Substitutions in a nanobody against a DUF501 domain-containing protein

The target was a DUF501 domain-containing protein from Oceanospirillaceae: MSSPDLLTDSDIQFIEQALGRVPRGIISVSSRSPEGQPTALKMHCVVGEAPFPTHFWLCHPLLIEKINFLESQRLVKPLELLIEETPALAKAFLEDQKRYQAIRNACLTDLDKAYLLKLGILEQYLEKRGIGGIEDFSKIRCLHMQIAHLISDDNVIGQWLQDHFNILDFSEDLNEFRQRIKRDKLIENAL

The starting nanobody, numbered sequentially along its chain, was: QVQLVESGGGLVQAGGSLRLSCAASGSTIKSPRAGWYRQAPGKQRELVAAINSLGNIYYADSVKGRFTLSRDNAKNTVYLQMNSLKPEDTAVYYCNVRSFGEYWGQGTQVTVSS

Folding the sequences together gives this model.
């Protein structure tokens, strides 16, 4: 495996193409594709003098587009219901939220904490904001954040998506992915 | 339920090598996050090395260049090759697998004598 995941010039060009801009506040690349392309970014907790609770940011265009497609098929609400109805998944997802908080909060400097305290939002940031800044830990803000968390650390929703849809297959392009999902009725079968 | 079978620990002289293995069964996820933690007496458990679902590998700074994590997906087994062992590597090593939940091995003792 490579040395520390510092941004190279080619990483910056790749991220800009994928996201339309290079986000401020990148700490490092948190995950890479088999070909070495950035797939997720680890983000600072305070960016531009504002809290930034999105700690892992999905940045690979193929993954973004596959997830965009799944969201366009209205997957989020039925998946939230499945989690609520499945105690083992609900427990694992709560643990994901808490672990995400712990990883993000460990990146706060003393100066960051003092700044958030001055704004009166430190406790909320530390204790009430989960994956992507969500306050209701039983809900999914977007599937992109779950995949970014999966490939940077771990995430049960990301595992579920990979198990049912094989999203992380970088040899399968978006058109092949969409055709397979529809042809095999994978969304209907997963729910 | 995921079941983990650890092997490969023991006593070795400083500068020696050991290879730990952790075979997982019952996982439904094809390439789960898996790795090794260690805990020395009186210390907190620490991550030694882990491999994620994309095959990216993380190493603790204290073991970089000396330890190598690998995975055989066909056997659902992760390996930790530990070279250039030092007395400070002495600890109980625990396999950890995350597959719709977190699973731990029972631990295997590694003792490095000077």
């Amino acid at each position: 495996m490579s040395s520390p995941d510092l941004l190279t010039d080619s990483d910056i060009q790749f991220i800009e193409q994928a996201l339309g801009r290079v986000p401020r506040g990148i700490i490092s690349v948190s995950s890479r594709s088999p070909e070495g392309q950035p797939t997720a970014l680890k983000m600072h907790c305070v960016v531009g003098e504002a809290p930034f609770p999105t700690h892992f940011w999905l940045c690979h265009p193929l993954l973004i587009e596959k997830i965009n497609f799944l969201e366009s098929q209205r997957l989020v609400k039925p998946l939230e219901l499945l989690i609520e109805e499945t105690p083992a998944l609900a427990k694992a997802f709560l643990e994901d939220q808490k672990r995400y908080q712990a990883i993000r909060n460990a990146c706060l400097t003393d100066l960051d904490k003092a700044y958030l305290l001055k704004l009166g939002i430190l406790e909320q940031y530390l204790e009430k904001r989960g994956i992507g800044g969500i306050e209701d830990f039983s809900k999914i803000r977007c599937l992109h954040m779950q995949i970014a968390h999966l490939i940077s650390d771990d995430n049960v929703i990301g595992q579920w998506l990979q198990d049912h849809f094989n999203i992380l297959d970088f040899s399968e392009d978006l058109n092949e992915f969409r055709q397979r999902i529809k042809r095999d009725k994978l969304i209907e079968n997963a729910l | 339920q995921v079941q983990l079978v650890e092997s490969g620990g023991g006593l070795v002289q400083a500068g020696g090598s050991l290879r730990l293995s952790c075979a997982a069964s019952g996982s439904t996820i094809k390439s789960p996050r898996a790795g090794w933690y260690r805990q020395a007496p009186g210390k907190q458990r620490e991550l030694v090395a882990a491999i994620n679902s994309l095959g990216n590998i993380y190493y603790a700074d204290s073991v970089k260049g000396r330890f190598t994590l690998s995975r055989d997906n066909a056997k659902n087994t992760v390996y930790l090759q530990m070279n250039s062992l030092k007395p400070e590597d002495t600890a109980v090593y625990y396999c950890n697998v995350r597959s719709f939940g977190e699973y731990w091995g029972q631990g295997t003792q590694v003792t490095v004598s000077s």

All structures and changes in binding described here were computed predictions, and none was checked by measurement.

The first variant, F100→S in the binder's CDR3, was predicted to bind far worse than the starting sequence. The phenylalanine had rested against V156, Q159 and W160 on a target helix, and its backbone had hydrogen-bonded to Q159. With serine, the binder could not be placed reliably, which suggests that the large nonpolar ring served as an anchor.

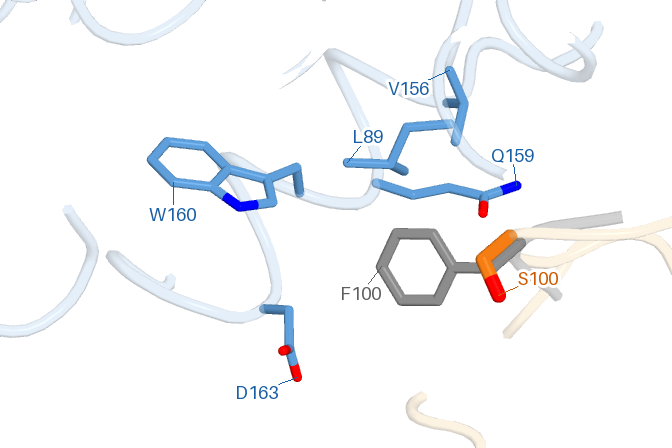
F100→S is superimposed on the earlier pose near target V156, Q159 and W160, with the old side chain gray, the new one orange and target residues blue. Each close-up shows one of several predicted models, with close polar atoms joined by dashes; the text goes by what most predictions agree on, which may be fewer bonds.

The pair L54→T/S99→T was also strongly disfavored by the calculation. L54, in CDR2, had packed against the target's T39, I151 and L168, whereas binder S99 only grazed target Q159. No dependable pose emerged. A shorter, more polar side chain at 54 may have covered that largely hydrophobic patch poorly, but the two effects could not be separated.

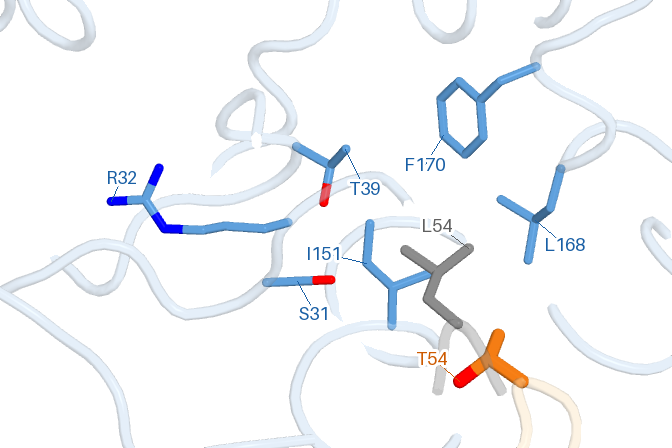
L54→T is shown with target T39, I151, L168 and F170.

L54→R/F100→T was predicted to destabilize the complex severely, and again the binder's position was uncertain. The variant put a charge where leucine had met nonpolar side chains and removed the ring at 100. Either change could have been costly, and the starting design remained the parent sequence.

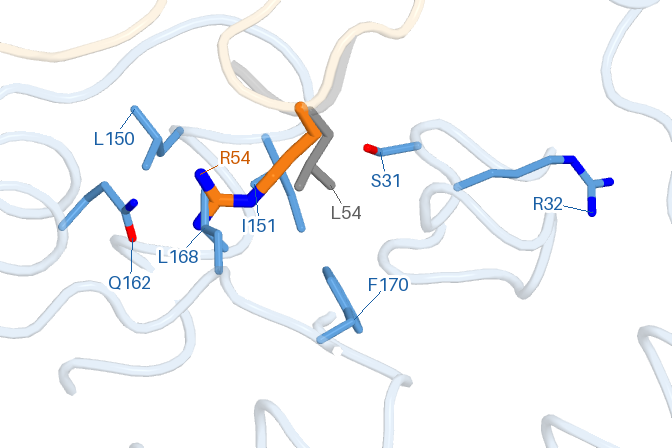
L54→R is overlaid on the earlier pose near target I151, L168 and F170.

S53→P, in CDR2, was predicted to bind far better. Serine had only brushed the target's L150, I151 and L168, while proline packed against L168. The binder shifted, and its R98 gained a salt bridge to target D154 and moved away from the like charge of target R99. Proline probably suited this hydrophobic surface and may also have stiffened the loop. This variant became the parent sequence.

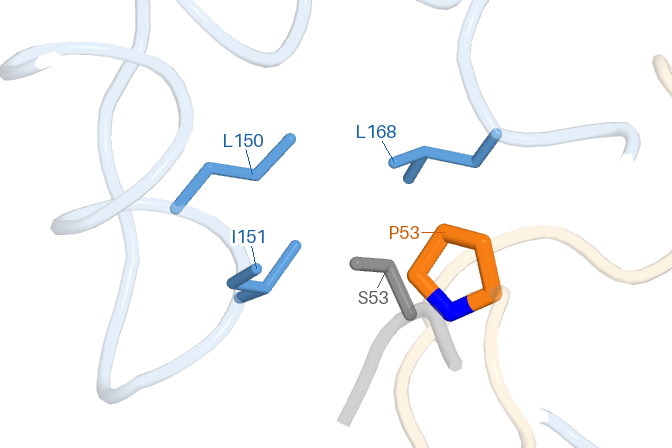
S53→P is shown with target L150, I151 and L168.

In CDR1, S31→Y/P32→R was predicted to strengthen binding. Neither original residue had made lasting contact with the target. The tyrosine packed against target Q162 and L168 and hydrogen-bonded through its backbone to Q159, while the arginine lay against Q159 and formed a salt bridge with D163. The pose moved again, taking binder P53 from target L168 to L150. The longer side chains apparently extended the interface, though their separate shares were unclear. Both were carried forward.

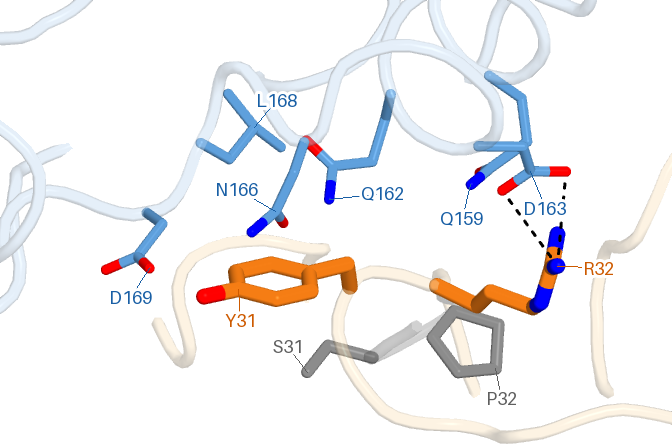
S31→Y/P32→R is shown near target Q159, Q162, D163 and L168, with the old binder superimposed on the new pose.

Y58→H/F100→S was predicted to bind worse than this new parent sequence. Binder position 58 made no persistent contact with either side chain. At 100, packing against target V156, Q159, W160 and D163 dwindled to glancing contact with V156 and D163. The missing ring was the likelier cause, since its removal alone had already been disfavored.

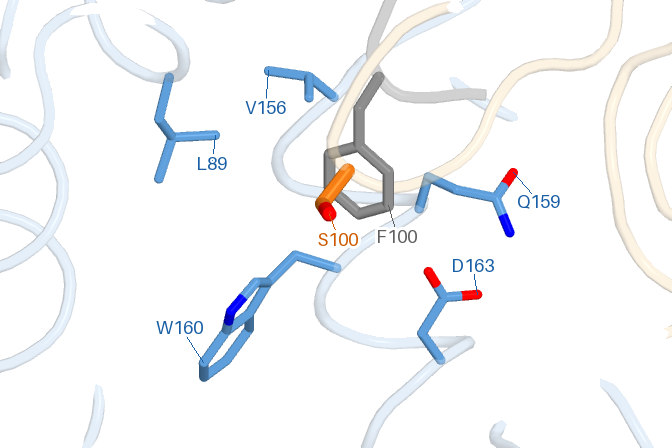
F100→S is shown with target L89, V156, Q159, W160 and D163.

The calculation heavily disfavored R32→T/N56→D. Threonine at binder position 32 lost the salt bridge to target D163 and scarcely reached Q159. In CDR2, N56 had packed against the target's own S31 and R32, hydrogen-bonding to the serine and to the arginine's backbone. Aspartate, which lacks the amide's hydrogen-bond donor, kept only the bond to the serine. The pose shifted as well, and the loss could not be assigned to either substitution.

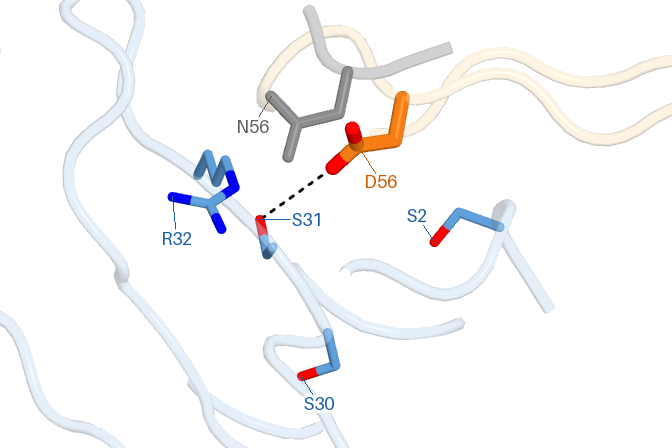
N56→D is shown with target S2, S30, S31 and R32.

Reversing a CDR3 charge with R98→E was predicted to weaken binding. The arginine had formed a salt bridge with target D154, despite lying near target R99. Glutamate still touched D154 but now set one negative charge against another. The acidic loop therefore seemed to matter more here than the neighboring positive charge.

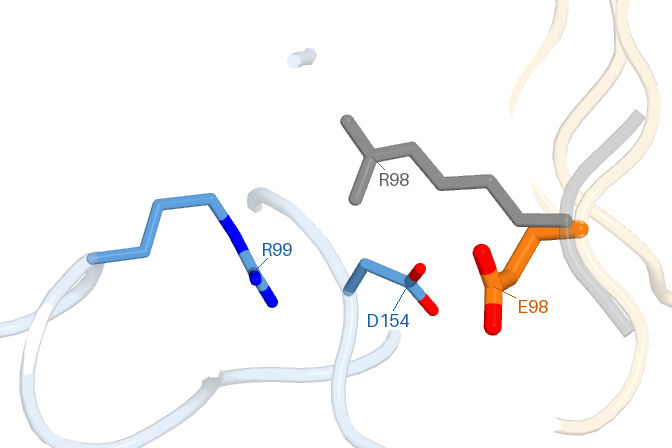
R98→E is shown with target R99 and D154.

Y31→L was predicted to be very harmful. Leucine held no stable contact with the target, giving up the tyrosine's packing on Q162 and L168 and its backbone bond to Q159. Binder K30 and R33 found new contacts with target D163 and D153, but these evidently did not compensate. Hydrophobic character alone appeared insufficient at this position.

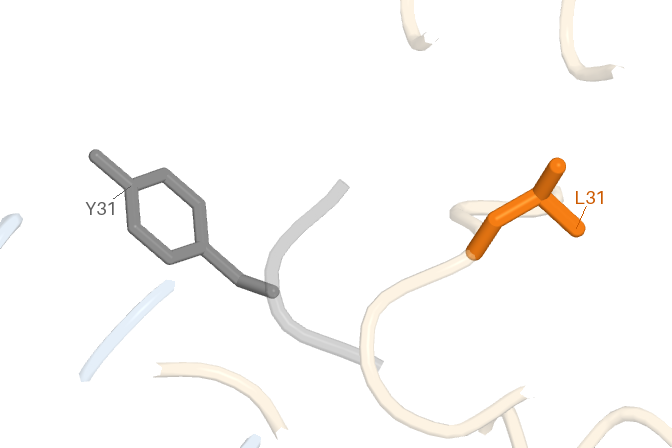
Y31→L is shown with the old binder laid onto the new pose and no target residue near enough to be drawn.

With Y31→N, the binder was likewise predicted to bind much worse. Asparagine preserved the backbone hydrogen bond to target Q159 but packed on neither Q162 nor L168, and binder N56 lost its hold on target S31. The backbone bond was apparently not enough without side-chain contact.

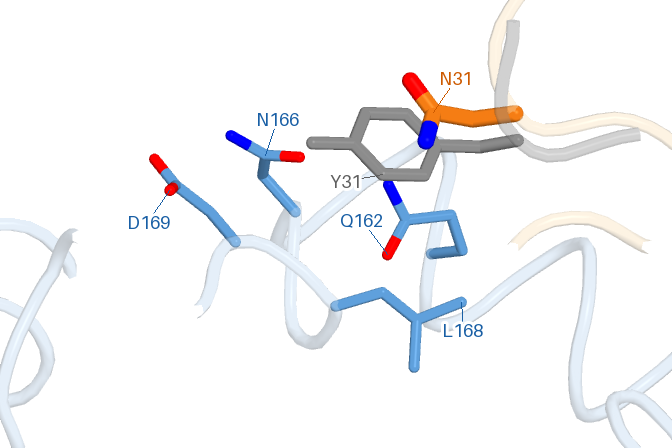
Y31→N is shown with target Q162, N166, L168 and D169.

N52→L, in CDR2, was predicted to stabilize the complex. Asparagine had hydrogen-bonded to target S31 and to the backbone of I151. Leucine gave up both bonds and packed against target S152, while binder R33 gained a salt bridge to D153 and binder R98 packed against target R99. Hydrogen bonds at an interface must repay the cost of shedding water, so nonpolar packing may have been the better trade. The leucine joined the parent sequence.

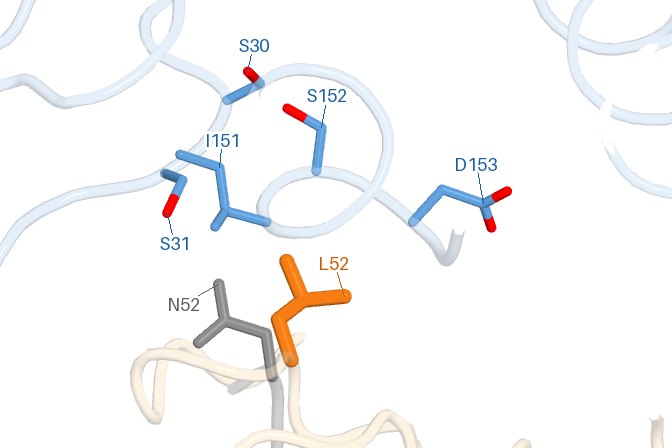
N52→L is shown with target S31, I151, S152 and D153.

Y31→R/L52→N was predicted to weaken binding. Arginine reproduced the tyrosine's contacts with target Q159, Q162 and L168. Asparagine recovered its two hydrogen bonds, but binder R33 lost its salt bridge to D153 and binder P53 its packing on I151. Undoing the favorable leucine could account for the result, which left the effect of arginine at 31 unresolved.

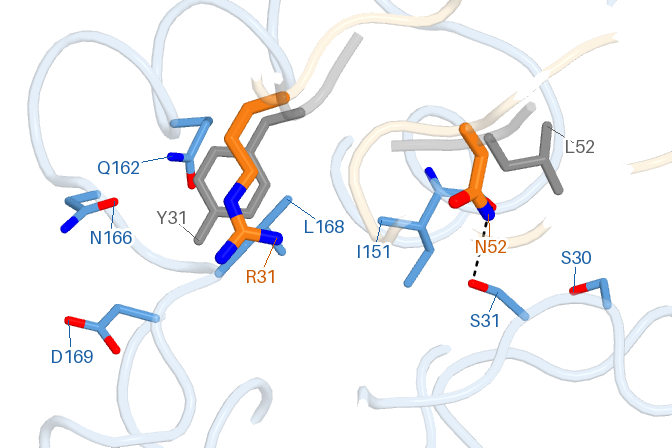
Y31→R/L52→N is shown with target S31, I151, Q162 and L168.

Y31→N, this time in the parent sequence containing L52, was predicted to bind far worse. Asparagine touched target L168 but lost Q162 and the backbone bond to Q159, and the neighboring binder residues R32 and R33 lost contacts too. In both backgrounds, this side chain had failed to engage Q162.

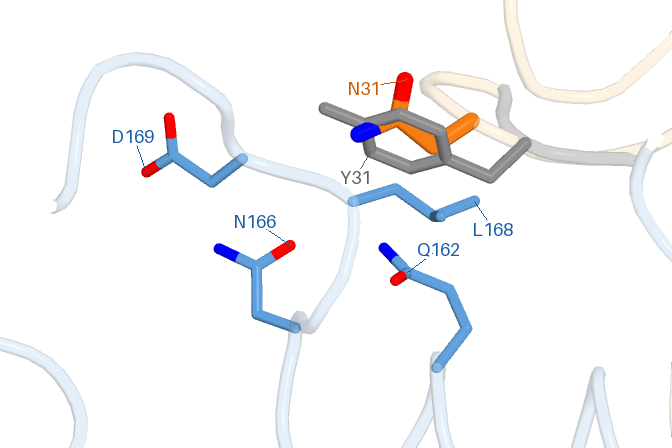
Y31→N is shown beside target Q162, N166, L168 and D169.

Y31→D was predicted to be harmless, leaving binding about the same. Aspartate lost the tyrosine's contacts with target L168 and Q159, but it packed against Q162 and hydrogen-bonded to it. Binder R98 and F100 also gained backbone bonds to Q159. An aromatic ring was thus not essential, and contact with Q162 may be what separated aspartate from leucine and asparagine. With no clear gain, the tyrosine was retained.

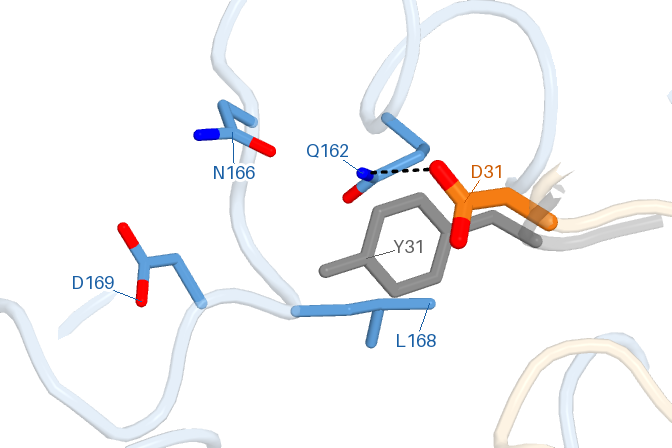
Y31→D is shown with target Q162, N166, L168 and D169.

The CDR2 pair P53→Y/N56→Y was predicted to destabilize the complex greatly. Tyrosine at 53 kept proline's contact with target L150, lost I151 and hydrogen-bonded to D154 and Q159. Tyrosine at 56 exchanged the asparagine's bonds to target S31 and R32 for contacts with M1 and D5 at the target's N-terminus. The binder shifted, and its Y31 came away from target Q162. Together the two bulky rings may have displaced a better arrangement, despite their new hydrogen bonds.

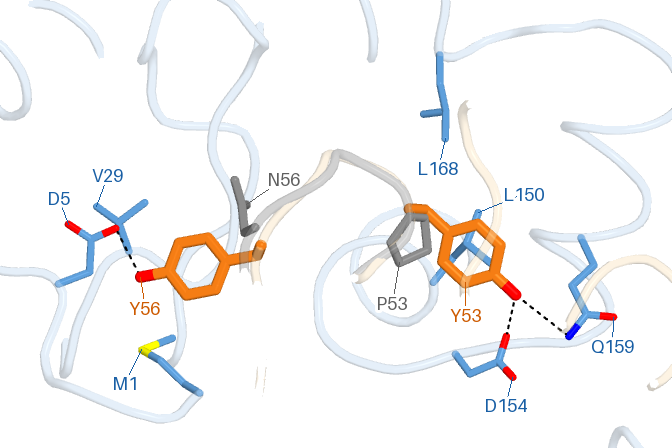
P53→Y/N56→Y is shown with target M1, D5, L150, D154 and Q159.

The neutral substitution R98→Q was disfavored by the calculation. In this parent sequence, the arginine had formed its salt bridge with target D153 and packed against R99 and D154. Glutamine kept only the contact with D154, and binder F100 lost packing on Q159 and D163. Since both a neutral and an acidic replacement fared worse, positive charge at 98 was probably useful in itself.

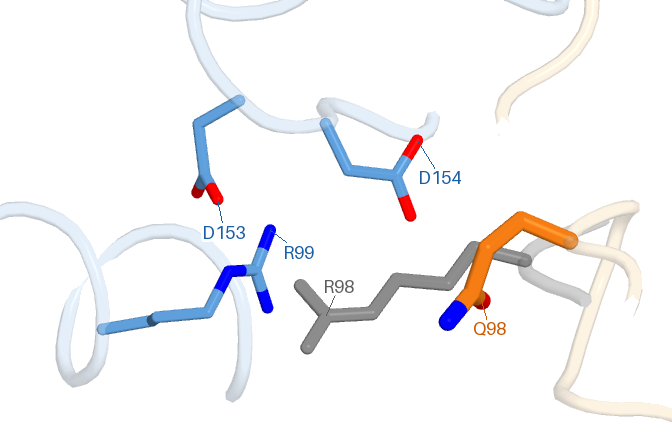
R98→Q is shown with target R99, D153 and D154.

R33→H, in CDR1, was predicted to make little difference. The arginine's salt bridge to target D153 gave way to a hydrogen bond from histidine to the backbone of the same residue. One polar contact could apparently stand in for the other, and the parent sequence was left unchanged.

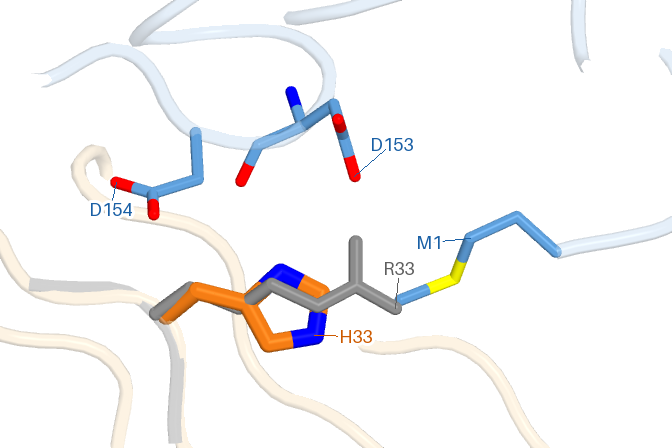
R33→H is shown with target M1, D153 and D154.

The best design overall carried S31→Y/P32→R/N52→L/S53→P. It was predicted to bind far better than the starting nanobody, with a confidently modelled interface, and its sequence was: QVQLVESGGGLVQAGGSLRLSCAASGSTIKYRRAGWYRQAPGKQRELVAAILPLGNIYYADSVKGRFTLSRDNAKNTVYLQMNSLKPEDTAVYYCNVRSFGEYWGQGTQVTVSS

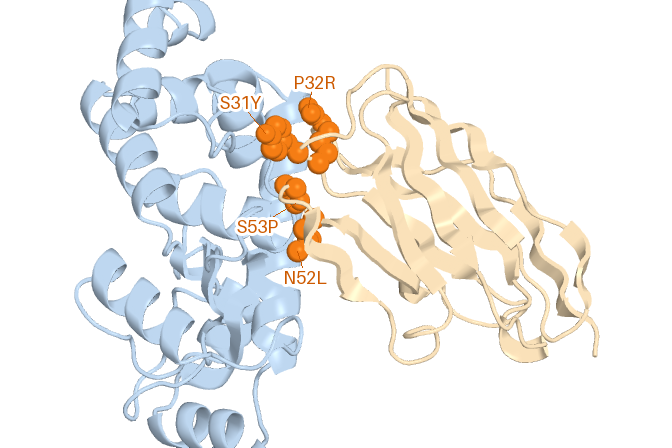
The whole final complex is shown with the target pale blue, the binder pale orange and the side chains that differ from the start as orange spheres.

For this target, the predictions favored nonpolar packing in two places, supported by polar contacts. One was the helix bearing V156, Q159 and W160, where binder position 100 did better with a large aromatic ring than with serine. The other was the surface around target L150, I151 and S152, where leucine at binder position 52 and compact proline at 53 each improved predicted binding. Binder L54 covered the adjoining T39, I151, L168 and F170, although its replacements were tested only alongside other changes.

Around these patches, the predictions favored arginine at binder position 98, facing the target's acidic D153 and D154, and a side chain at 31 that engaged target Q162, either tyrosine or aspartate. Binder R32 paired with target D163 and binder N56 bonded to the strand at target S31 and R32, but neither was tested alone. Position 33 accepted arginine or histidine. The calculation argued against small polar residues at 100, glutamate or glutamine at 98, leucine or asparagine at 31, and tyrosines at 53 and 56 together.